The target was ferrous iron transport protein A from Bifidobacterium.

Target sequence: MSNQKFRSTPGRAPAGQTPDGKPLTVRDCPLHVDATITGIRLDPQHRFRMLELGLRVGTTIRVTQRSNAGGRVVARGPERIALDGQTAASILLNLK

Starting nanobody, numbered sequentially along the chain: EVQLVESGGGLVQAGGSLRLSCVASGITGSLYVLAWYRQPPGNERDWVATIVREITAYADSVKGRFTVSRDNAKNTLYLQMNSLEPEDTATYYCWDHWRKIWGQGTLVTVSS

Every structure and binding outcome described here came from computation, and none from experimental measurement.

The first round put aspartate in place of Ser30, in the binder's CDR1 loop, and the modelled interaction got weaker. Serine had rested against the target's Gly11, whereas aspartate found no consistent partner. A carboxylate is costly to draw out of water, which may have counted against it here. The starting design remained the running best.

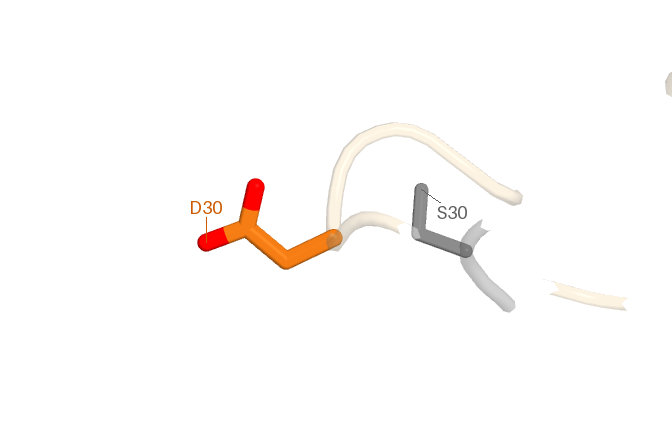
Aspartate (orange) in place of Ser30 (gray), with the old binder laid onto the new pose; target residues, blue in other close-ups, are too distant to be drawn. Only one of the repeated predictions is pictured each time, with dashes for its possible hydrogen bonds; the discussion ignores those that don't recur across predictions.

Proline in place of Arg53, in CDR2, made the modelled interaction far weaker. Arginine had hydrogen-bonded to the target backbone at Ala13 and Lys96 and lain against Ala15, despite the nearby positive charge of target Arg12. With proline, no reliable binding arrangement emerged. Losing those bonds, restricting the loop's backbone, or both could have been responsible.

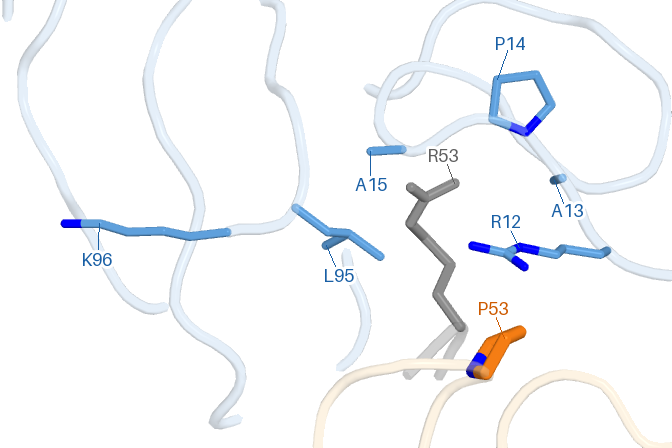
Proline in place of Arg53, with target Arg12, Ala13, Ala15 and Lys96.

With alanine in place of Arg53, the modelled interaction weakened. The methyl group only grazed target Pro14 and could not replace arginine's hydrogen bonds. Binder Val52 also shifted from target Val33 to Pro30, and binder Ile55 lost touch with target Val33. Removing the like charge beside target Arg12 apparently did not repay these losses.

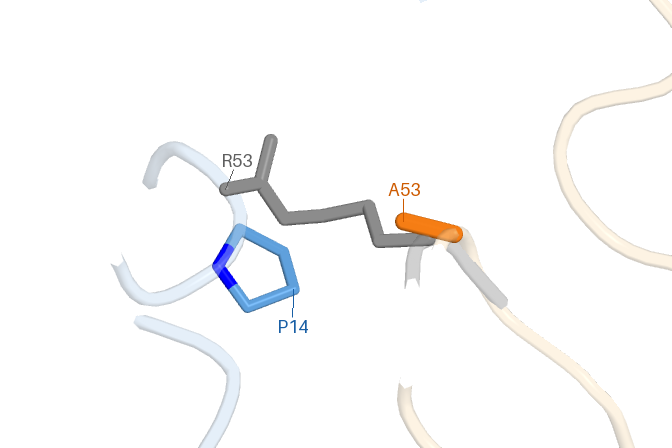
Alanine in place of Arg53 near target Pro14, with the old binder laid onto the new pose.

Isoleucine in place of Arg53 also gave a weaker modelled interaction. It brushed target Gly11 and Ala13, the neighbouring CDR2 contacts shifted as they had with alanine, and binder Tyr32 lost its hydrogen bond to the backbone of target Gln17. Hydrophobic bulk seemed a poor substitute for arginine's reach and polar tip, and Arg53 stayed.

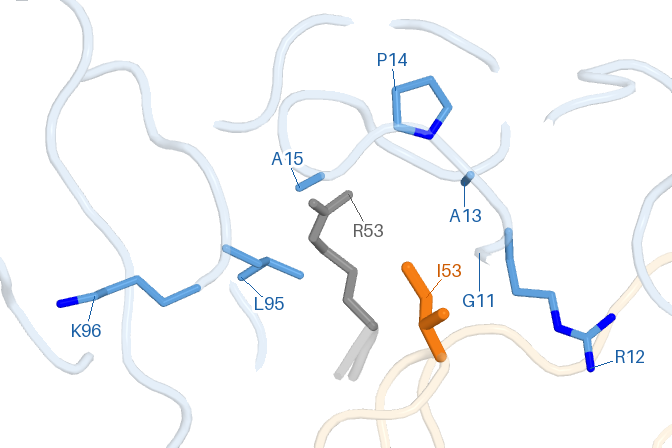
Isoleucine in place of Arg53, with target Gly11 to Ala15, Leu95 and Lys96.

In CDR3, serine in place of His97 left the modelled interaction about as strong as before. Histidine had hydrogen-bonded to the backbone of target Asp28 and leaned on Pro30, while serine only skimmed target Arg66. This suggested that histidine's contacts brought little net benefit in this design. With nothing gained, the mutation was not kept.

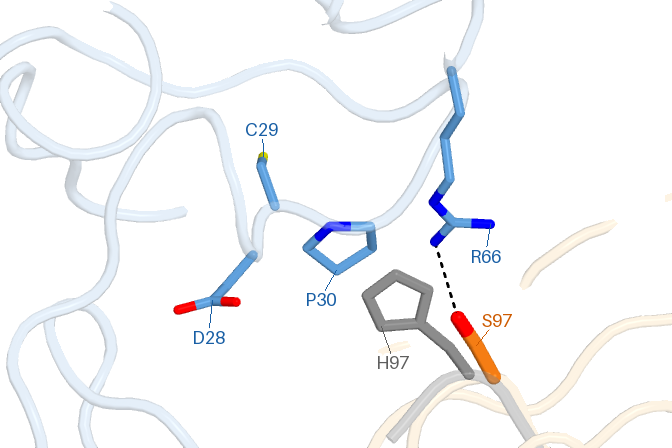
Serine in place of His97, with target Asp28, Cys29, Pro30 and Arg66.

The next round put isoleucine in place of Leu31, in CDR1, and the modelled interaction was essentially unchanged. Leucine had made only glancing contact with target Gly11, and isoleucine had no lasting contact, as might be expected of a peripheral position. The bond from binder Tyr32 to target Gln17 disappeared without evident cost. The starting design was still the running best.

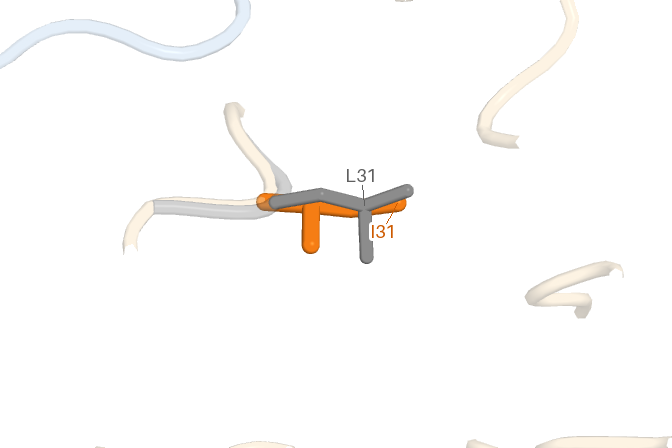
Isoleucine in place of Leu31, with no target residue near enough to be drawn.

Alanine in place of the binder's Val33, in CDR1, strengthened the modelled interaction. Like valine, it sat against target Pro30, but now binder Tyr32 and Val52 reached that proline too, and His97 gained a hydrogen bond to the backbone of target Cys29. The smaller side chain probably let the surrounding loops close around the proline ring. The gain came despite the loss of Tyr32's bond to target Gln17 and of the contacts that Val52 and Ile55 had made with target Val33. This design became the running best.

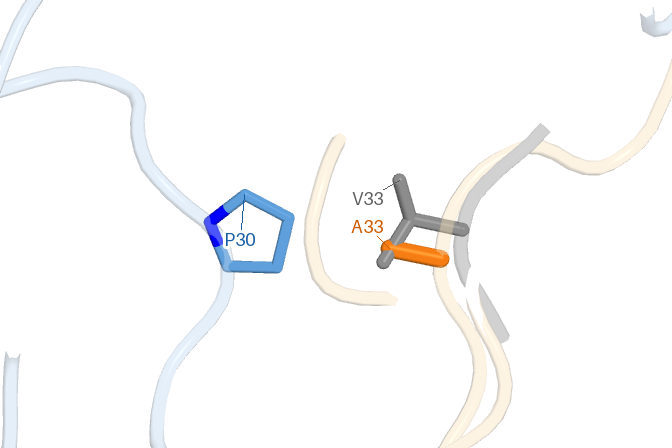
Alanine in place of binder Val33, with target Pro30.

Asparagine in place of Val52, in CDR2, left the modelled interaction far weaker than in the new running best. Valine had made nonpolar contact with target Pro30, and the variant could not be placed on the target with confidence. A polar amide plausibly fitted badly against a ring that offered it no side-chain hydrogen bonds. Valine was retained.

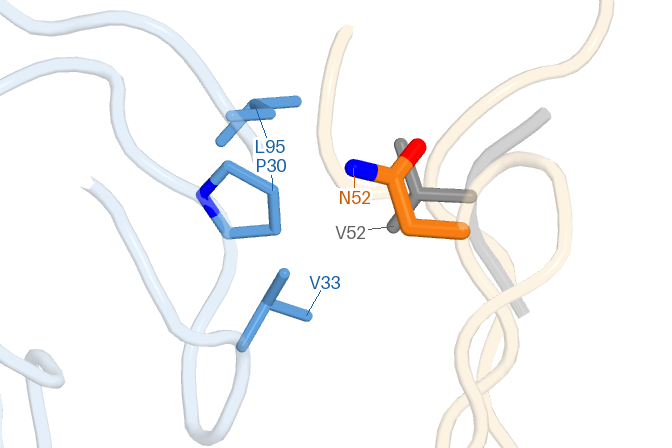
Asparagine in place of Val52, with target Pro30, Val33 and Leu95.

When tryptophan went in place of Thr50, also in CDR2, the modelled interaction weakened greatly and the mutation was dropped. Threonine had nestled against target Val33. The prediction gave no dependable complex from which to read new contacts, but the large indole may simply have had no room.

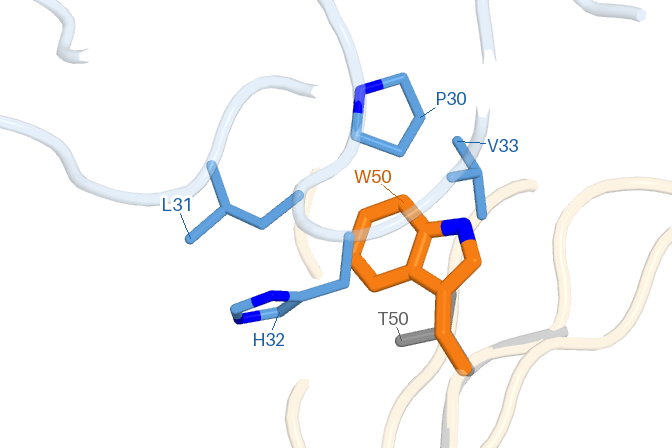
Tryptophan in place of Thr50, laid onto the earlier design's pose, with target Pro30 to Val33.

Tryptophan in place of His97 made the modelled interaction weaker. Histidine had touched target Cys29 and Pro30 and hydrogen-bonded to the backbone of Asp28 and Cys29. Tryptophan lay against target Pro30 and Leu31 without those bonds, while binder Val52 moved from target Pro30 to Val33 and Arg53 picked up target Leu95. Since serine had been tolerated earlier, excess bulk seemed a likelier cause than the missing bonds alone. Histidine stayed.

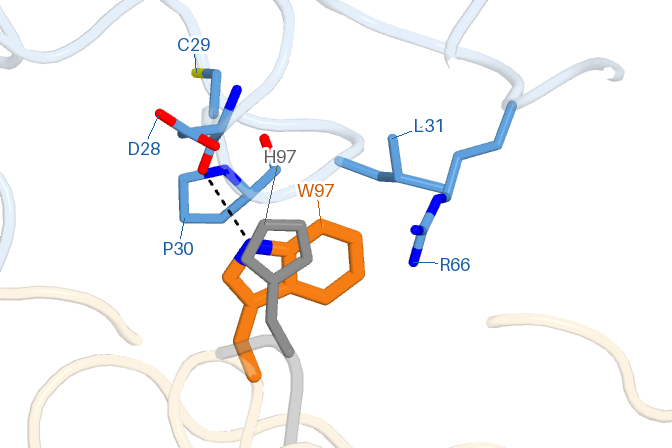
Tryptophan in place of His97, with target Asp28 to Leu31 and Arg66.

Aspartate in place of Thr50 produced a far weaker modelled interaction and was discarded. Where threonine had met target Val33, there was again no trustworthy arrangement to inspect. Aspartate is close to threonine in size, so burying a charge beside a nonpolar residue was the likelier problem. Together, the two mutations suggested a site suited to something small and uncharged.

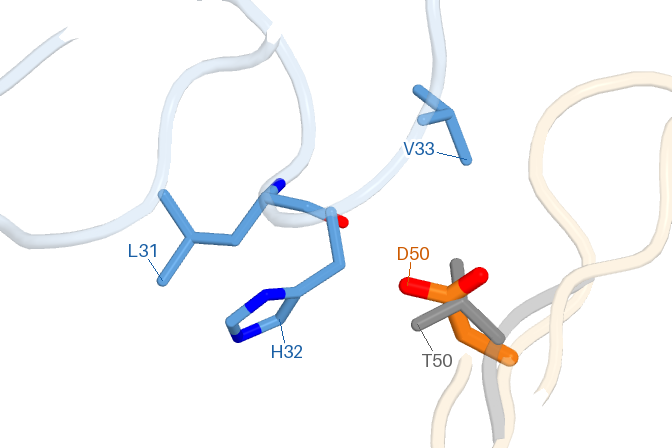
Aspartate in place of Thr50, laid onto the earlier design's pose, with target Leu31, His32 and Val33.

With glutamine in place of Ile55, in CDR2, the modelled interaction got stronger. Isoleucine had touched target Leu95 and Lys96. Glutamine lay along target Val33, Asp34 and Lys96 and hydrogen-bonded to the Asp34 backbone. Binder Tyr32 and Arg53 now met target Leu95, and Val52 traded target Pro30 for Val33. Glutamine may have suited this spot because its methylenes could still pack while its amide satisfied an exposed backbone group. It joined Ala33 in the running best.

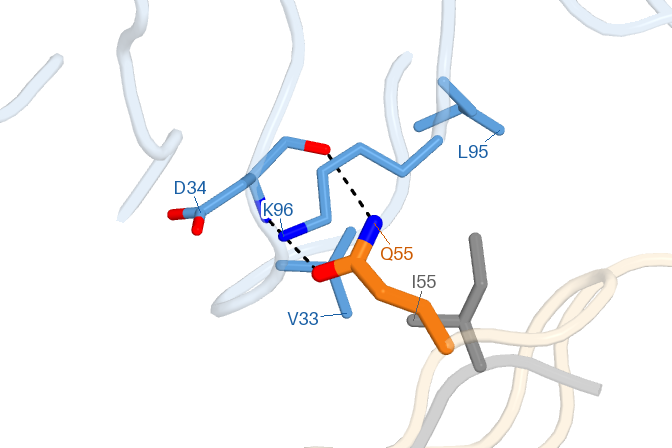
Glutamine in place of Ile55, with target Val33, Asp34, Leu95 and Lys96.

Back in CDR1, aspartate in place of Tyr32 strengthened the modelled interaction further. Tyrosine had spread across target Ala13, Pro19, Pro30 and Leu95, whereas aspartate settled against Arg12 alone. Its negative charge probably complemented that arginine, although no salt bridge between them was seen. Other binder residues covered some of the vacated surface, with Val52 reaching target Pro30 and Leu95 and Trp98 reaching Pro30 while leaving Asp20. A side chain with many contacts had thus proved replaceable, and Asp32 was carried forward.

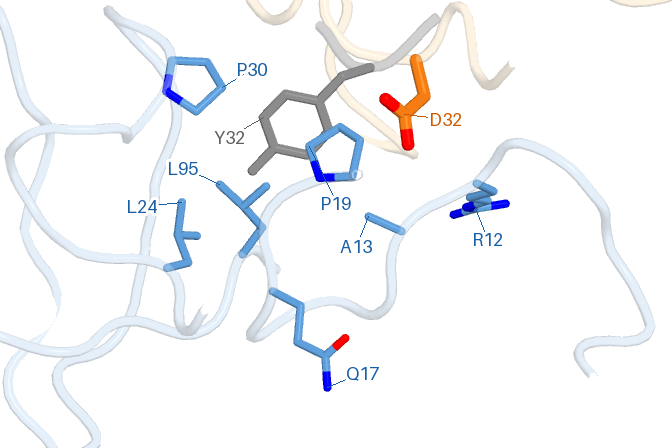
Aspartate in place of Tyr32, with target residues including Arg12, Ala13, Pro19, Pro30 and Leu95.

Methionine in place of Ala33 weakened the modelled interaction sharply. It kept alanine's contact with target Pro30 and extended to Pro19, but binder Trp98 left Pro30 and returned to target Asp20. New contacts, including a hydrogen bond from binder Asp32 to the backbone of target Ala13, did not compensate. Alanine had now outperformed both valine and methionine, probably by leaving its neighbours room around Pro30, and it was kept.

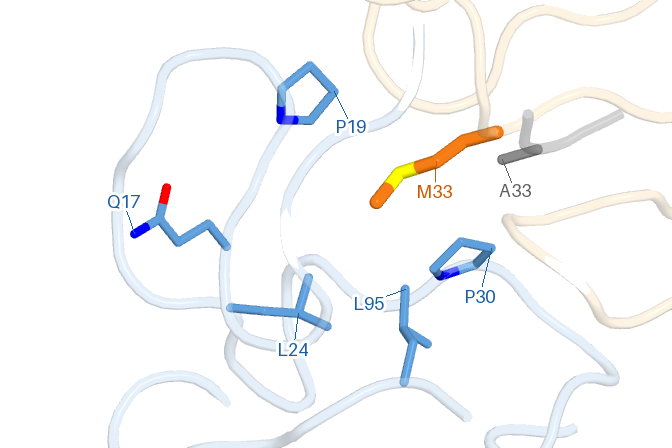
Methionine in place of Ala33, with target Gln17, Pro19, Leu24, Pro30 and Leu95.

A round with serine in place of Arg53 gave a weaker modelled interaction. In the running best, arginine lay against target Arg12, Ala15 and Leu95 and hydrogen-bonded to the Ala13 backbone. Serine scarcely reached Arg12, and packing was also lost between binder Ser30 and target Gly11 and between binder Val52 and target Leu95. A short polar group apparently could not span this site, so arginine remained.

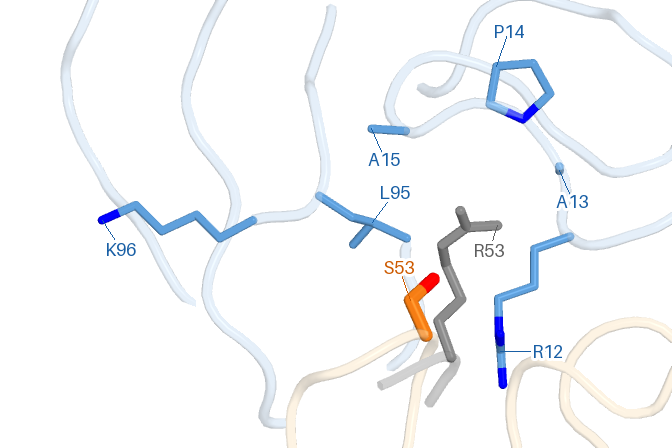
Serine in place of Arg53, with target Arg12 to Ala15, Leu95 and Lys96.

Tyrosine in place of His97 weakened the modelled interaction and was set aside. Like tryptophan, it rested on target Pro30 and Leu31 and lacked histidine's bond to the Asp28 backbone. Among other shifts, binder Gln55 lost target Lys96, and Trp98 exchanged target Thr18 for Leu95. Binder Lys100 moved away from the like charge of target Arg66, but any relief was insufficient. Again, a larger ring seemed to disturb the fit.

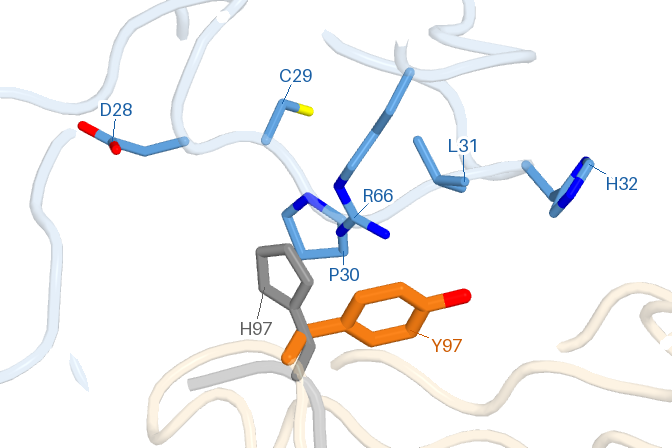
Tyrosine in place of His97, with target Asp28 to His32 and Arg66.

With isoleucine in place of Val52, the modelled interaction became much weaker. Both side chains touched target Pro30, Val33 and Leu95, so the contacts did not explain the result. One possibility was a space too snug for even one more carbon. The running best kept its valine.

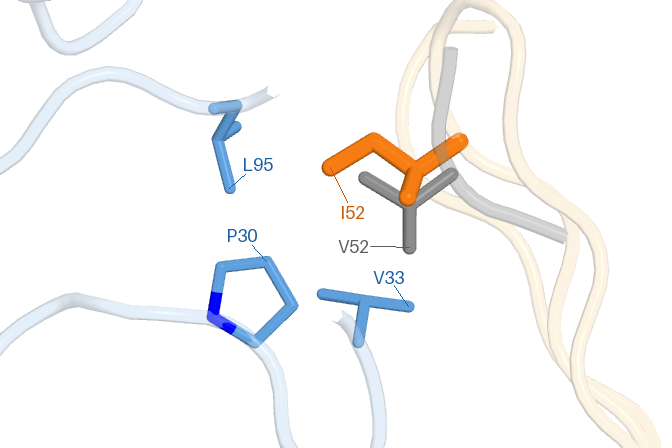
Isoleucine in place of Val52, with target Pro30, Val33 and Leu95.

Tryptophan in place of Arg53 led to a far weaker modelled interaction and was not adopted. The indole covered target Arg12, Ala13, Ala15 and Leu95, much as arginine had, but made no hydrogen bond to Ala13. Binder Ser30 lost both its packing and its backbone bond with target Gly11, and Val52 lost target Leu95, although Gln55 gained a bond to the backbone of target Lys96. Size alone evidently could not stand in for a flexible chain ending in hydrogen-bond donors.

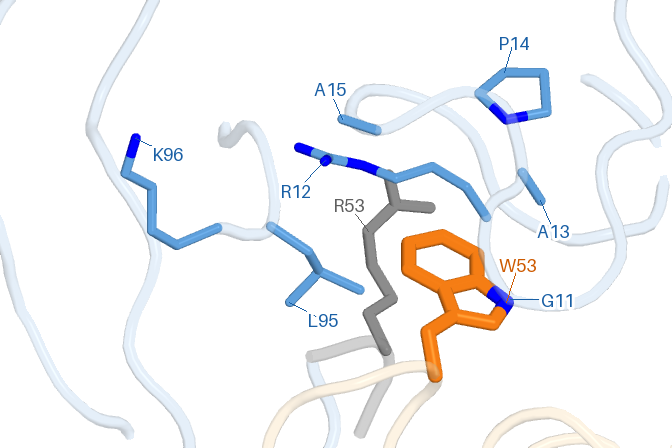
Tryptophan in place of Arg53, with target Gly11 to Ala15, Leu95 and Lys96.

Asparagine in place of Ser30 made no appreciable difference to the modelled interaction. Serine had touched target Gly11 and Arg12 and hydrogen-bonded to the Gly11 backbone. Asparagine kept only the Arg12 contact, and binder Gln55 slipped off target Lys96. This hinted that aspartate's earlier penalty came from its charge, though the two were tested in different designs. Serine stayed.

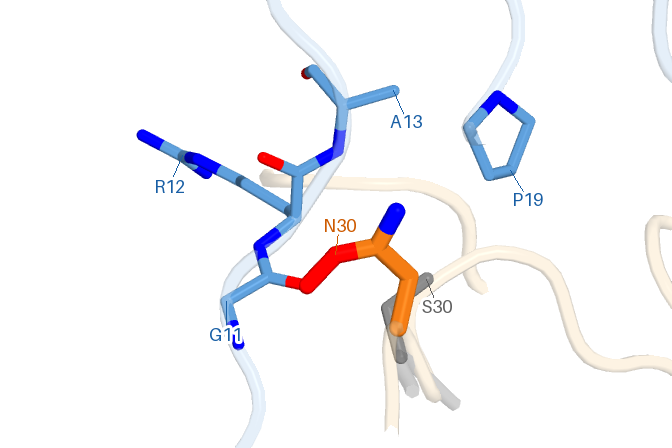
Asparagine in place of Ser30, with target Gly11, Arg12, Ala13 and Pro19.

The best design overall carried aspartate in place of Tyr32, alanine in place of Val33 and glutamine in place of Ile55. Its modelled interaction was far stronger than that of the starting nanobody, and its interface was predicted with confidence.

Final sequence: EVQLVESGGGLVQAGGSLRLSCVASGITGSLDALAWYRQPPGNERDWVATIVREQTAYADSVKGRFTVSRDNAKNTLYLQMNSLEPEDTATYYCWDHWRKIWGQGTLVTVSS

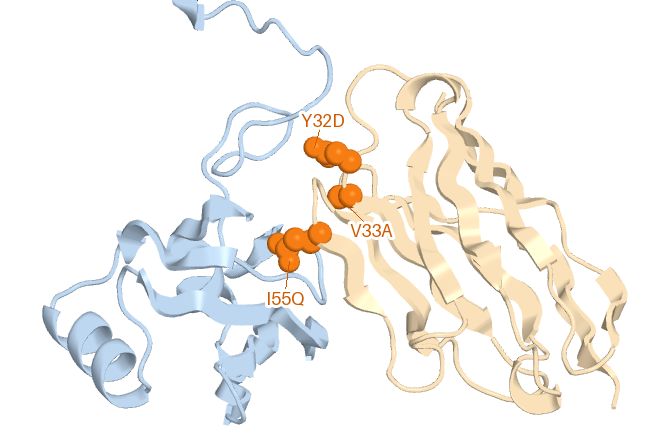
The whole final complex, with the target pale blue, the binder pale orange and the mutated side chains Asp32, Ala33 and Gln55 as orange spheres.

The predictions favored a binder that fitted compact side chains against the nonpolar surface of target Pro30, Val33 and Leu95. That meant alanine at binder position 33, threonine at 50 and valine at 52. Around them, the preferred residues offered charge or hydrogen bonds: Asp32 beside target Arg12, the long Arg53 reaching the backbone of target Ala13, and Gln55 reaching that of target Asp34. Histidine at 97 and serine at 30 also bonded to the target backbone, though serine and asparagine, respectively, did about as well. Binder Glu54 formed a salt bridge with target Arg12, Trp47 met target His32, and Trp98 covered target Thr18, Pro19, Leu24 and Pro30, but none of the three was mutated, so their importance went untested.

The predictions argued against extra bulk at binder positions 33, 50 and 52, a polar amide at 52, aspartate at 30 or 50, and large aromatic rings at 97. They also disfavored every replacement tried for Arg53, even though it sat beside a like charge on the target.